The starting design is a 93-residue helical minibinder that rests helices 1, 2 and 5 against its target, a PTS EIIB type-2 domain-containing protein from Eubacteriales.

Target: MKRVIIACGSGIATSTIICNGVEKLLEEHGIAHQIVQCSLSEVASQTDNADLIVSSMPIGQDFGIPKVVGMAFLTGIGMEKVKEDILKALA

Starting design: SSEREELLEIAREMISFYREFYERDPRAFERFFDVFGDNGSEEEKERILEEAGMEGYVEKFRRFMRRLRRLVRDNPELRREFDRLYFEVLARQ

Predicted structure:
């Protein structure tokens, strides 16, 4: 079971879009997962059992787990690389 | 359904808008989607568009957000369907 944090504070449609894009990718690859949505300030409290952070913008703080910027889920630009980075992080 | 077709139209407009925005000013695009809580009322997001030289797109942004909000308000099934359709449209690009 992989636990993925989605750190995005945008409006309802945007955060849901990134979340569902990640879920679709993980489902396509048969990766059992749990999604946790939170603000950046809440990320530190969520990382103890987390395997990956996907965020709408770069996070400078090091939490000891992989971080990926997920803006490609909104635009399609750089999507293949973002998907590859996510899959590598959860391997 | 006619709701599904409207959601598809909104998704196409939203994807087109986000791509043009990101290509014009990726830093303003990132500010638009700030991760610190639910920052930025719709008015603040419109101001960011103006700062990015996207002022001609403010009405388009208002229109598709208003349409989407109307359709998904109190209807979580349509909200989930919109997100799925969004990625179907994105994948065809």
């Amino acid at each position: 079971m992989k636990r993925v944090i989605i750190a995005c504070g945008s409006g309802i449609a945007t955060s849901t879009i990134i979340c569902n894009g990640v879920e679709k990718l993980l489902e396509e690859h048969g990766i059992a997962h749990q999604i946790v949505q939170c603000s950046l300030s809440e990320v530190a409290s969520q990382t103890d059992n987390a395997d990956l952070i996907v965020s709408s913008m770069p996070i400078g703080q090091d939490f000891g787990i992989p971080k990926v910027v997920g803006m490609a889920f909104l635009t399609g630009i750089g999507m293949e690389k973002v998907k590859e980075d996510i899959l590598k992080a959860l391997a | 359904s006619s709701e599904r077709e409207e959601l598809l139209e909104i998704a196409r407009e939203m994807i087109s808008f986000y791509r043009e925005f990101y290509e014009r000013d990726p830093r303003a695009f990132e500010r638009f989607f700030d991760v610190f809580g639910d920052n930025g009322s719709e008015e603040e997001k419109e101001r960011i568009l103006e700062e990015a030289g996207m002022e001609g797109y403010v009405e388009k942004f208002r229109r598709f957000m208003r349409r989407l909000r109307r359709l998904v308000r109190d209807n979580p099934e349509l909200r989930r369907e919109f997100d799925r359709l969004y990625f179907e449209v994105l994948a065809r690009q």

On helix 1, binder Arg19, Tyr22 and Glu23 cover target Thr75 and Ile77. Helix 2 and the loop after it run from target Met71 past the Gly9–Gly11 loop to Leu40. Helix 5 lies along the target helix bearing Ile12, Thr16, Ile17 and Asn20, and reaches Phe73, Leu74 and Gly76.

All structures and binding effects here are model predictions, and experiments might show otherwise. Each candidate is compared with its parent, the best design so far. Edits always name binder residues.

Gly37Gln is predicted to leave binding about the same. This loop position trades a glancing touch on target Gly9 for one on Ser10, and binder Arg79 loses target Ile12. The starting design remains the parent.

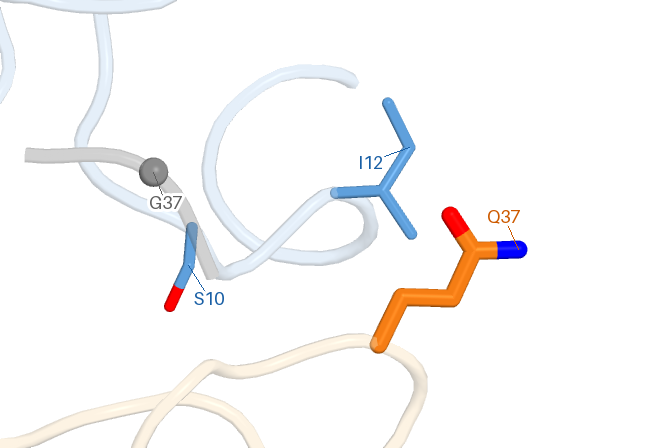
Gly37Gln near target Ser10 and Ile12, with the old binder overlaid on the new pose; close-ups show old side chains in gray, new ones in orange and target residues in blue. In every panel, a dashed line is a polar contact in that particular model; a bond that most other predictions lack is treated as absent in the text.

Phe29Tyr + Glu30Asp + Val35Ile + Phe87Leu is expected to hurt and is dropped. In the parent, the first two positions lie against target Met71, the third against Leu40 and the fourth against Ile17, Asn20, Gly21 and Phe73. The model cannot place the candidate reliably, so contacts do not single out a cause.

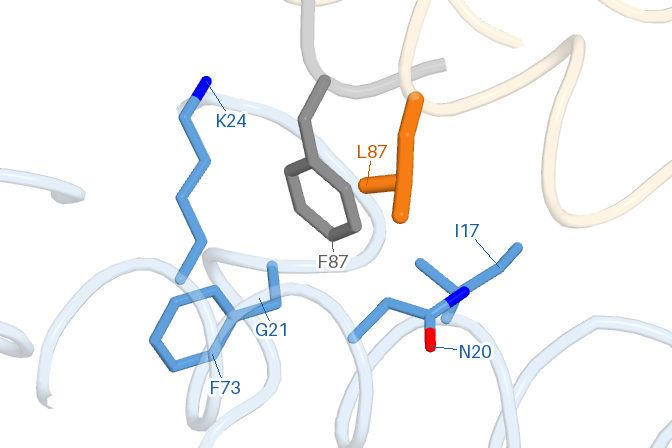
Phe87Leu with target Ile17, Asn20, Gly21, Lys24 and Phe73.

Phe36Leu + Asp83Gln + Leu90Thr is less likely to bind, by the model, and is set aside. It alters the contact with target Leu40, the hydrogen bond to Asn20 and the contact with Gly76 all at once, and its placement is uncertain.

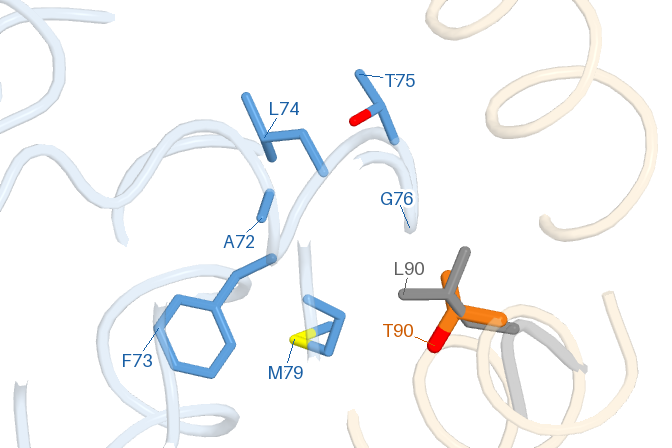
Leu90Thr overlaid on the parent's pose, beside target Ala72–Gly76 and Met79.

Leu90Phe is predicted to impair binding, so the leucine stays. It sits on helix 5 against target Gly76. No dependable pose emerges with phenylalanine, perhaps because a rigid ring fits poorly so close to the target's backbone.

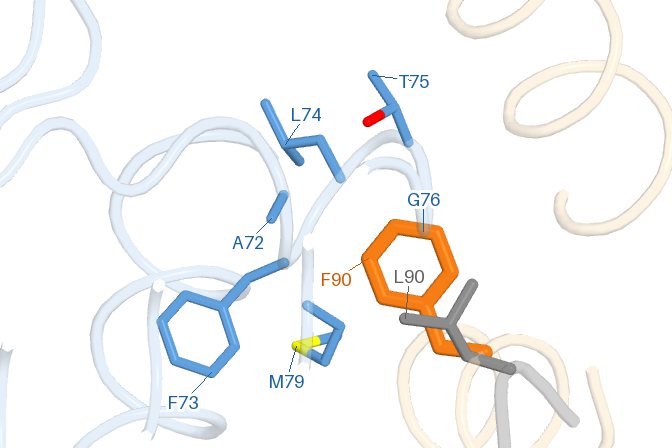
Leu90Phe beside target Ala72–Gly76 and Met79.

Tyr18Asp + Arg19Leu + Glu23Met is expected to hurt and is not kept. These helix 1 edits remove a ring that grazes target Thr14, Leu74 and Thr75, take away the side chain that hydrogen-bonds to the Thr75 backbone, and change the contact with Ile77. Any of them could explain the unsettled pose.

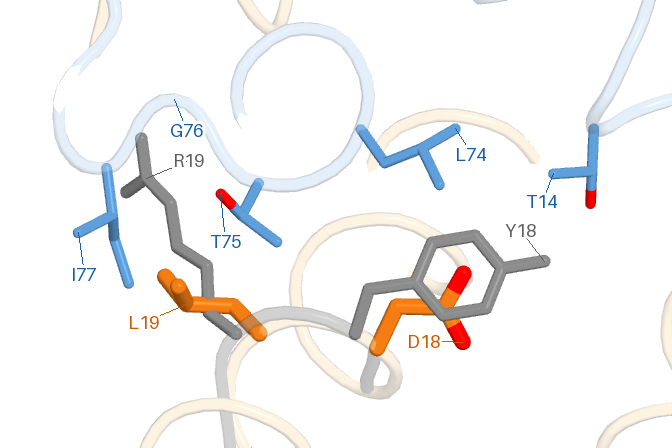
Arg19Leu and Tyr18Asp overlaid on the parent's pose, near target Thr14 and Leu74–Ile77.

Phe32Tyr + Asp83Gln makes no clear difference to predicted binding, and the parent stands. Neither ring at binder position 32 touches the target consistently. Glutamine still lies against target Thr16 and Asn20 but lacks the aspartate's hydrogen bond, which suggests that bond is dispensable. Binder Val35 gains target Gly9, while binder Arg79 loses target Ile12.

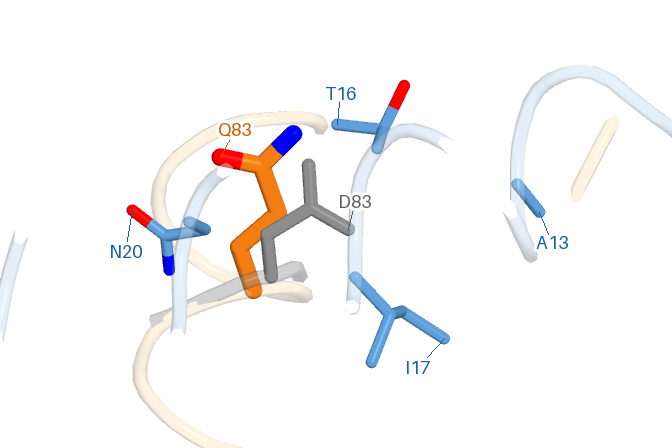
Asp83Gln with target Ala13, Thr16, Ile17 and Asn20.

The model rates Glu30His + Phe32His + Leu90His less likely to bind, and it is dropped. Polar rings replace the side chains against target Met71 and Gly76, along with a phenylalanine that has no steady target contact. Without a reliable pose, their effects cannot be separated.

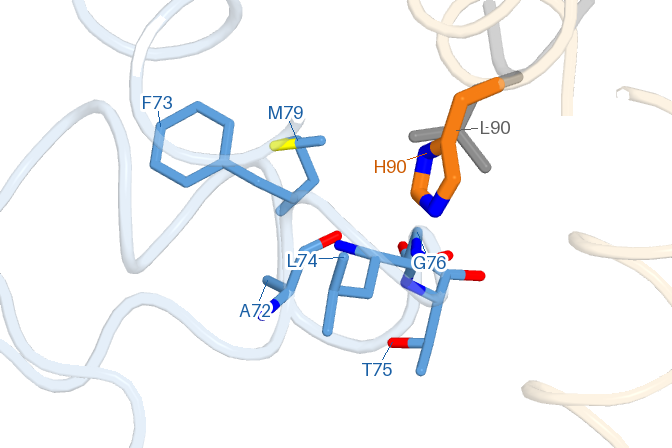
Leu90His overlaid on the parent's pose, beside target Ala72–Gly76 and Met79.

Tyr22Val + Asp34Ala + Phe82Glu + Asp83Tyr is predicted to impair binding and goes no further. It shrinks the cover over target Thr75 and Ile77, changes the residue whose backbone bonds to Gly9, puts a charge near Ala13 and Ile17, and adds bulk at Asn20. The model finds no convincing placement.

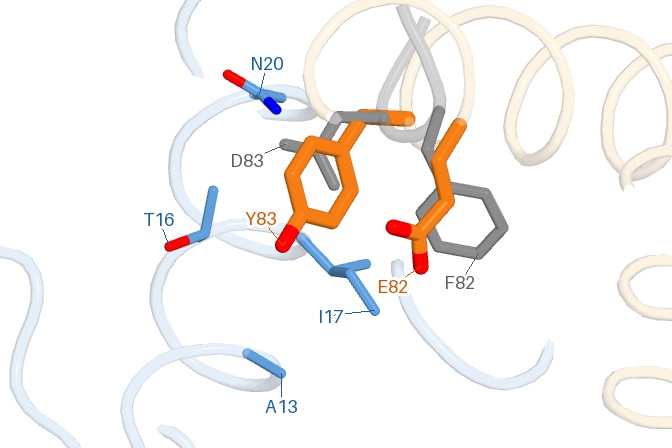
Asp83Tyr and Phe82Glu with target Ala13, Thr16, Ile17 and Asn20.

Phe33Met + Phe36Asp + Asp38Glu + Lys45Gln is expected neither to help nor to hurt, so the parent is unchanged. Methionine keeps target Thr14 but gives up Ser10, Leu74 and a backbone hydrogen bond to Ser56. Binder Asp36 leaves target Leu40 and only brushes Ser10 and Gly11, while binder Glu38 reaches target Ile12. Binder Gln45 loses a faint touch on target Ser10, and binder Asp83 loses target Thr16. Neither phenylalanine appears essential.

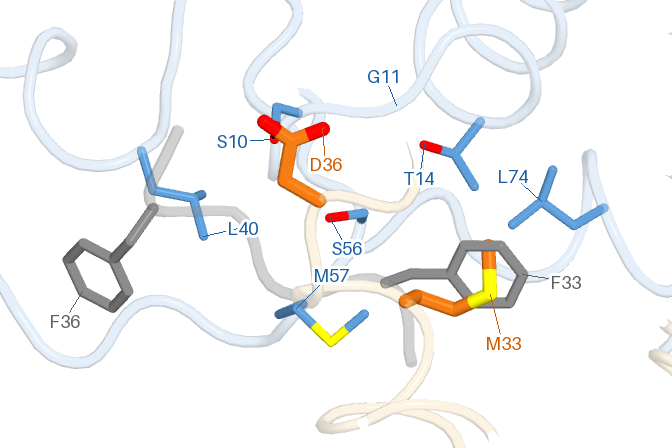
Phe33Met and Phe36Asp with target Ser10, Gly11, Thr14, Leu40, Ser56, Met57 and Leu74.

Glu30Asp + Asp34Gly + Lys45Gln + Phe82Leu is expected to hurt and is discarded. The side chain against target Met71 gets shorter, and glycine may loosen helix 2 where its backbone bonds to target Gly9. The other two positions hardly meet the target. With the pose in doubt, the cause stays open.

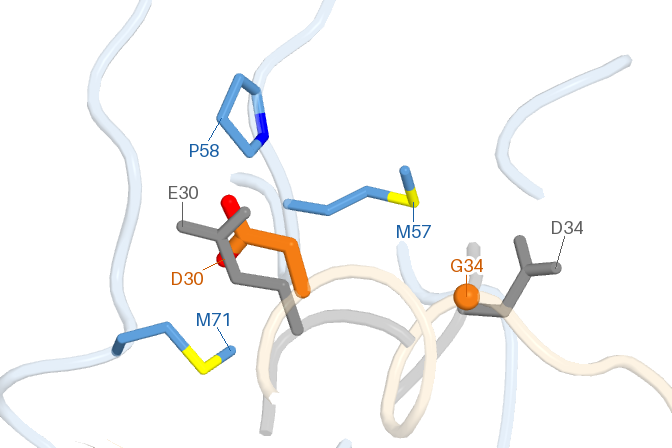
Asp34Gly and Glu30Asp near target Met57, Pro58 and Met71.

With Arg19Phe, the design is less likely to bind, by the model, so arginine stays. It both rests against target Thr75 and hydrogen-bonds to that residue's backbone. A phenyl ring cannot donate such a bond, a plausible reason why the model no longer settles on a pose.

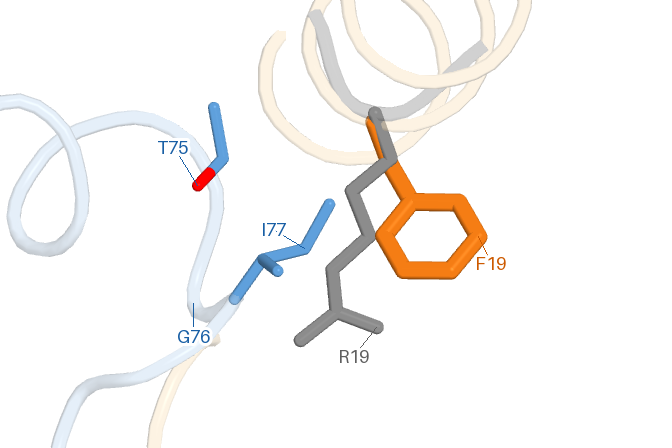
Arg19Phe near target Thr75, Gly76 and Ile77.

Phe33Trp + Leu90Ile is predicted to impair binding and is not kept. The parent's phenylalanine sits among target Ser10, Thr14 and Leu74, where tryptophan may be too large. The placement is uncertain, though, and the isoleucine introduced by target Gly76 could also be responsible.

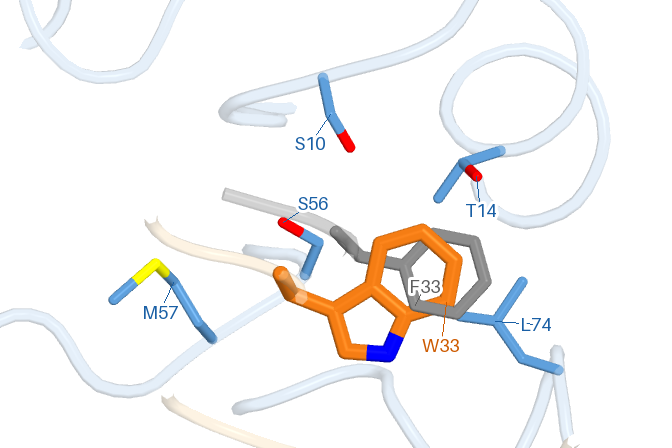
Phe33Trp with target Ser10, Thr14, Ser56, Met57 and Leu74.

Gly37Glu + Phe87Leu is expected to help and becomes the parent. The glutamate has no steady target contact. Leucine keeps target Ile17, Asn20 and Gly21 while releasing Phe73, and binder Leu90 gains target Leu74. The smaller side chain may let helix 5 settle better, though neither edit is tested alone. Phe87Leu also appeared in a losing candidate, which shows how little a group's result says about each member.

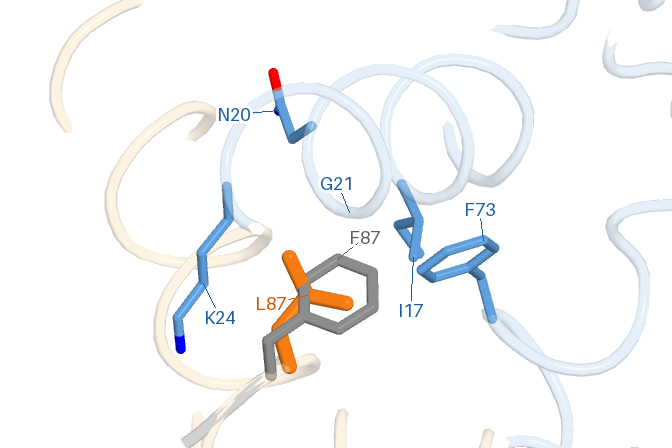
Phe87Leu beside target Ile17, Asn20, Gly21, Lys24 and Phe73.

Arg19Ile + Glu37Ala + Arg79Ile is predicted to impair binding severely and is dropped. In the current parent, binder Arg19 and Arg79 hydrogen-bond to the backbones of target Thr75 and Ile12, respectively. Isoleucine side chains can make neither bond, and no reliable pose remains.

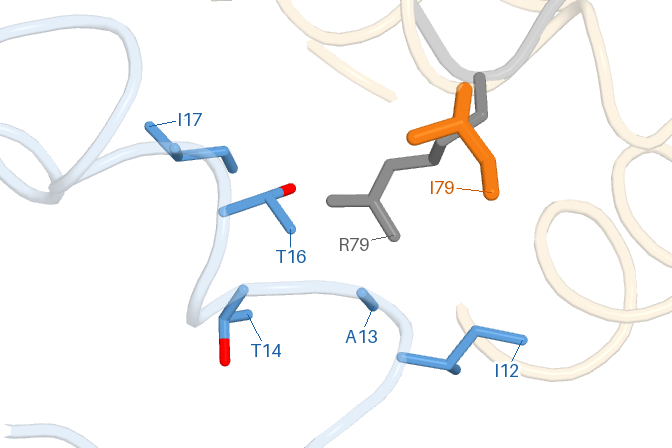
Arg79Ile overlaid on the parent's pose, near target Ile12–Thr14, Thr16 and Ile17.

Tyr22Phe + Arg79Met + Asp83Val + Leu90Val is more likely to bind, by the model, and all four edits carry forward. Phenylalanine keeps target Thr75 and Ile77. Methionine keeps target Ala13 without the bond to Ile12. Binder Val83 replaces hydrogen bonds to target Thr16 and Asn20 with close contact against both and Ile17, while binder Val90 retains target Thr75 but releases Phe73 and Leu74. Nonpolar cover of this target helix seems able to replace the polar bonds.

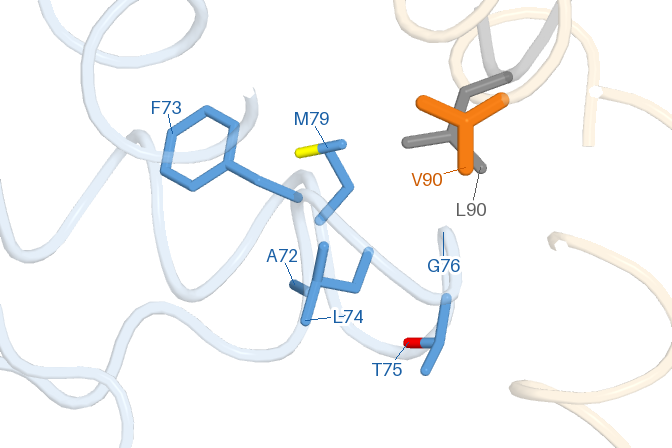
Leu90Val beside target Ala72–Gly76 and Met79.

Arg19Asp + Asp34Ser + Val83Thr + Tyr86Val is expected to hurt badly and is set aside. It removes the side chains that bond to the backbones of target Thr75 and Leu74, makes the cover over Ile17 smaller and more polar, and alters a contact with Met57. The model cannot place it reliably, and no single edit can be blamed.

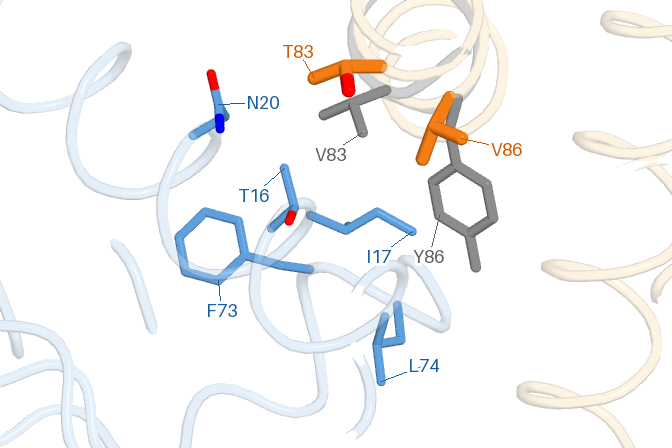
Val83Thr and Tyr86Val overlaid on the parent's pose, with target Thr16, Ile17, Asn20, Phe73 and Leu74.

Ile15Phe + Glu30Trp + Phe33Met is predicted to improve binding and becomes the parent. Where glutamate met only target Pro58, tryptophan spans Met57, Pro58, Val69 and Met71, a nonpolar patch that suits a broad ring. Methionine keeps target Thr14 and adds Met71. Binder Phe15 turns a marginal touch on target Thr75 into a firm one, as binder Arg19 and Val90 lose their packing there. The tryptophan is a likely contributor, but it is not isolated.

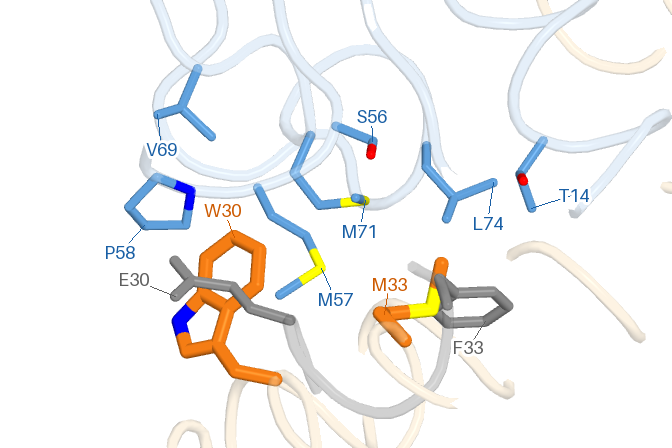
Glu30Trp and Phe33Met with target Thr14, Ser56–Pro58, Val69, Met71 and Leu74.

Phe36Asn is expected to help and is carried forward. Asparagine keeps the contact with target Ser10 and adds a backbone-to-backbone hydrogen bond with Gly9. Binder Met33 gains a similar bond with target Ser10 while leaving Thr14 and Met71. Binder Glu37 trades its bond to target Ser10 for one to the Gly11 backbone, and binder Phe22 gains target Met71. A small polar residue probably lets the two loops fit together more closely.

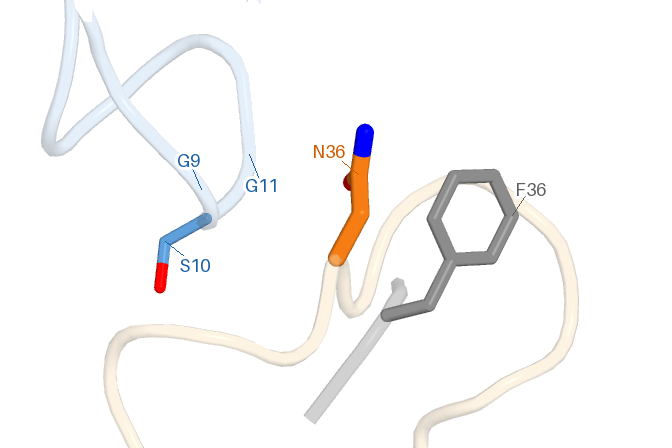
Phe36Asn with target Gly9, Ser10 and Gly11.

Phe32Ser makes the design far less likely to bind, by the model, so phenylalanine stays. Both residues merely graze target Ser10, but the neighboring loop suffers: binder Val35 and Asn36 lose their contacts with target Ser10, and binder Glu37 its bond to target Gly11. The ring may support that loop from within the binder, which would fit the earlier tolerance of tyrosine.

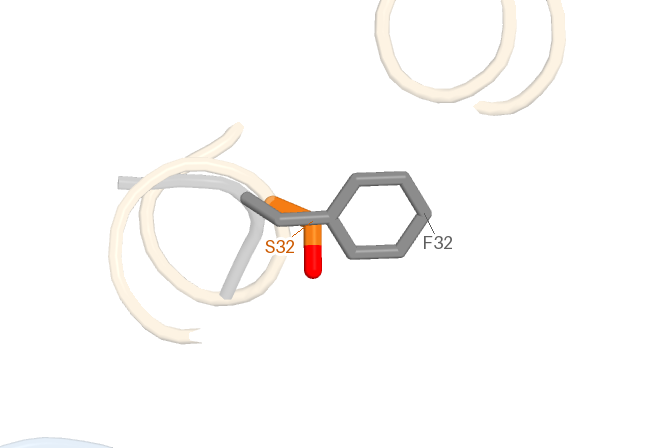
Phe32Ser, with no target residue close enough to be drawn.

The best design overall carries Ile15Phe + Tyr22Phe + Glu30Trp + Phe33Met + Phe36Asn + Gly37Glu + Arg79Met + Asp83Val + Phe87Leu + Leu90Val. It is predicted to bind far better than the start, and the model is confident of its interface.

Final design: SSEREELLEIAREMFSFYREFFERDPRAFWRFMDVNEDNGSEEEKERILEEAGMEGYVEKFRRFMRRLRRLVRDNPELMREFVRLYLEVVARQ

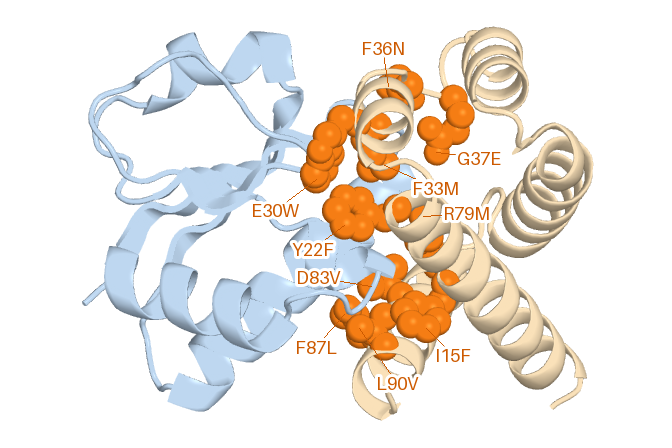
The whole final complex, with the target in pale blue, the binder in pale orange and side chains that differ from the start as orange spheres.

Against this target, the predictions favor nonpolar cover anchored by hydrogen bonds to the target's backbone. Binder Arg19 and Tyr86 supply those bonds at target Thr75 and Leu74, and every candidate replacing Arg19 fares worse. Aromatic rings at binder positions 15, 22 and 29 cover target Met71, Thr75 and Ile77, while binder Trp30 spreads over the patch around target Met57 and Pro58. Aliphatic side chains at binder positions 79, 83 and 87 suit the target helix from Ala13 to Gly21, although these, like the tryptophan, arrive only in groups of edits. The target's Gly9–Ile12 stretch is best met by a closely fitting, largely polar loop at binder positions 35–38, with Asn36 in it and a large ring at position 32 just before it. The edits that fare worse alone mark what to avoid: phenylalanine at binder position 19 or 90, and serine at 32, even though that position hardly meets the target.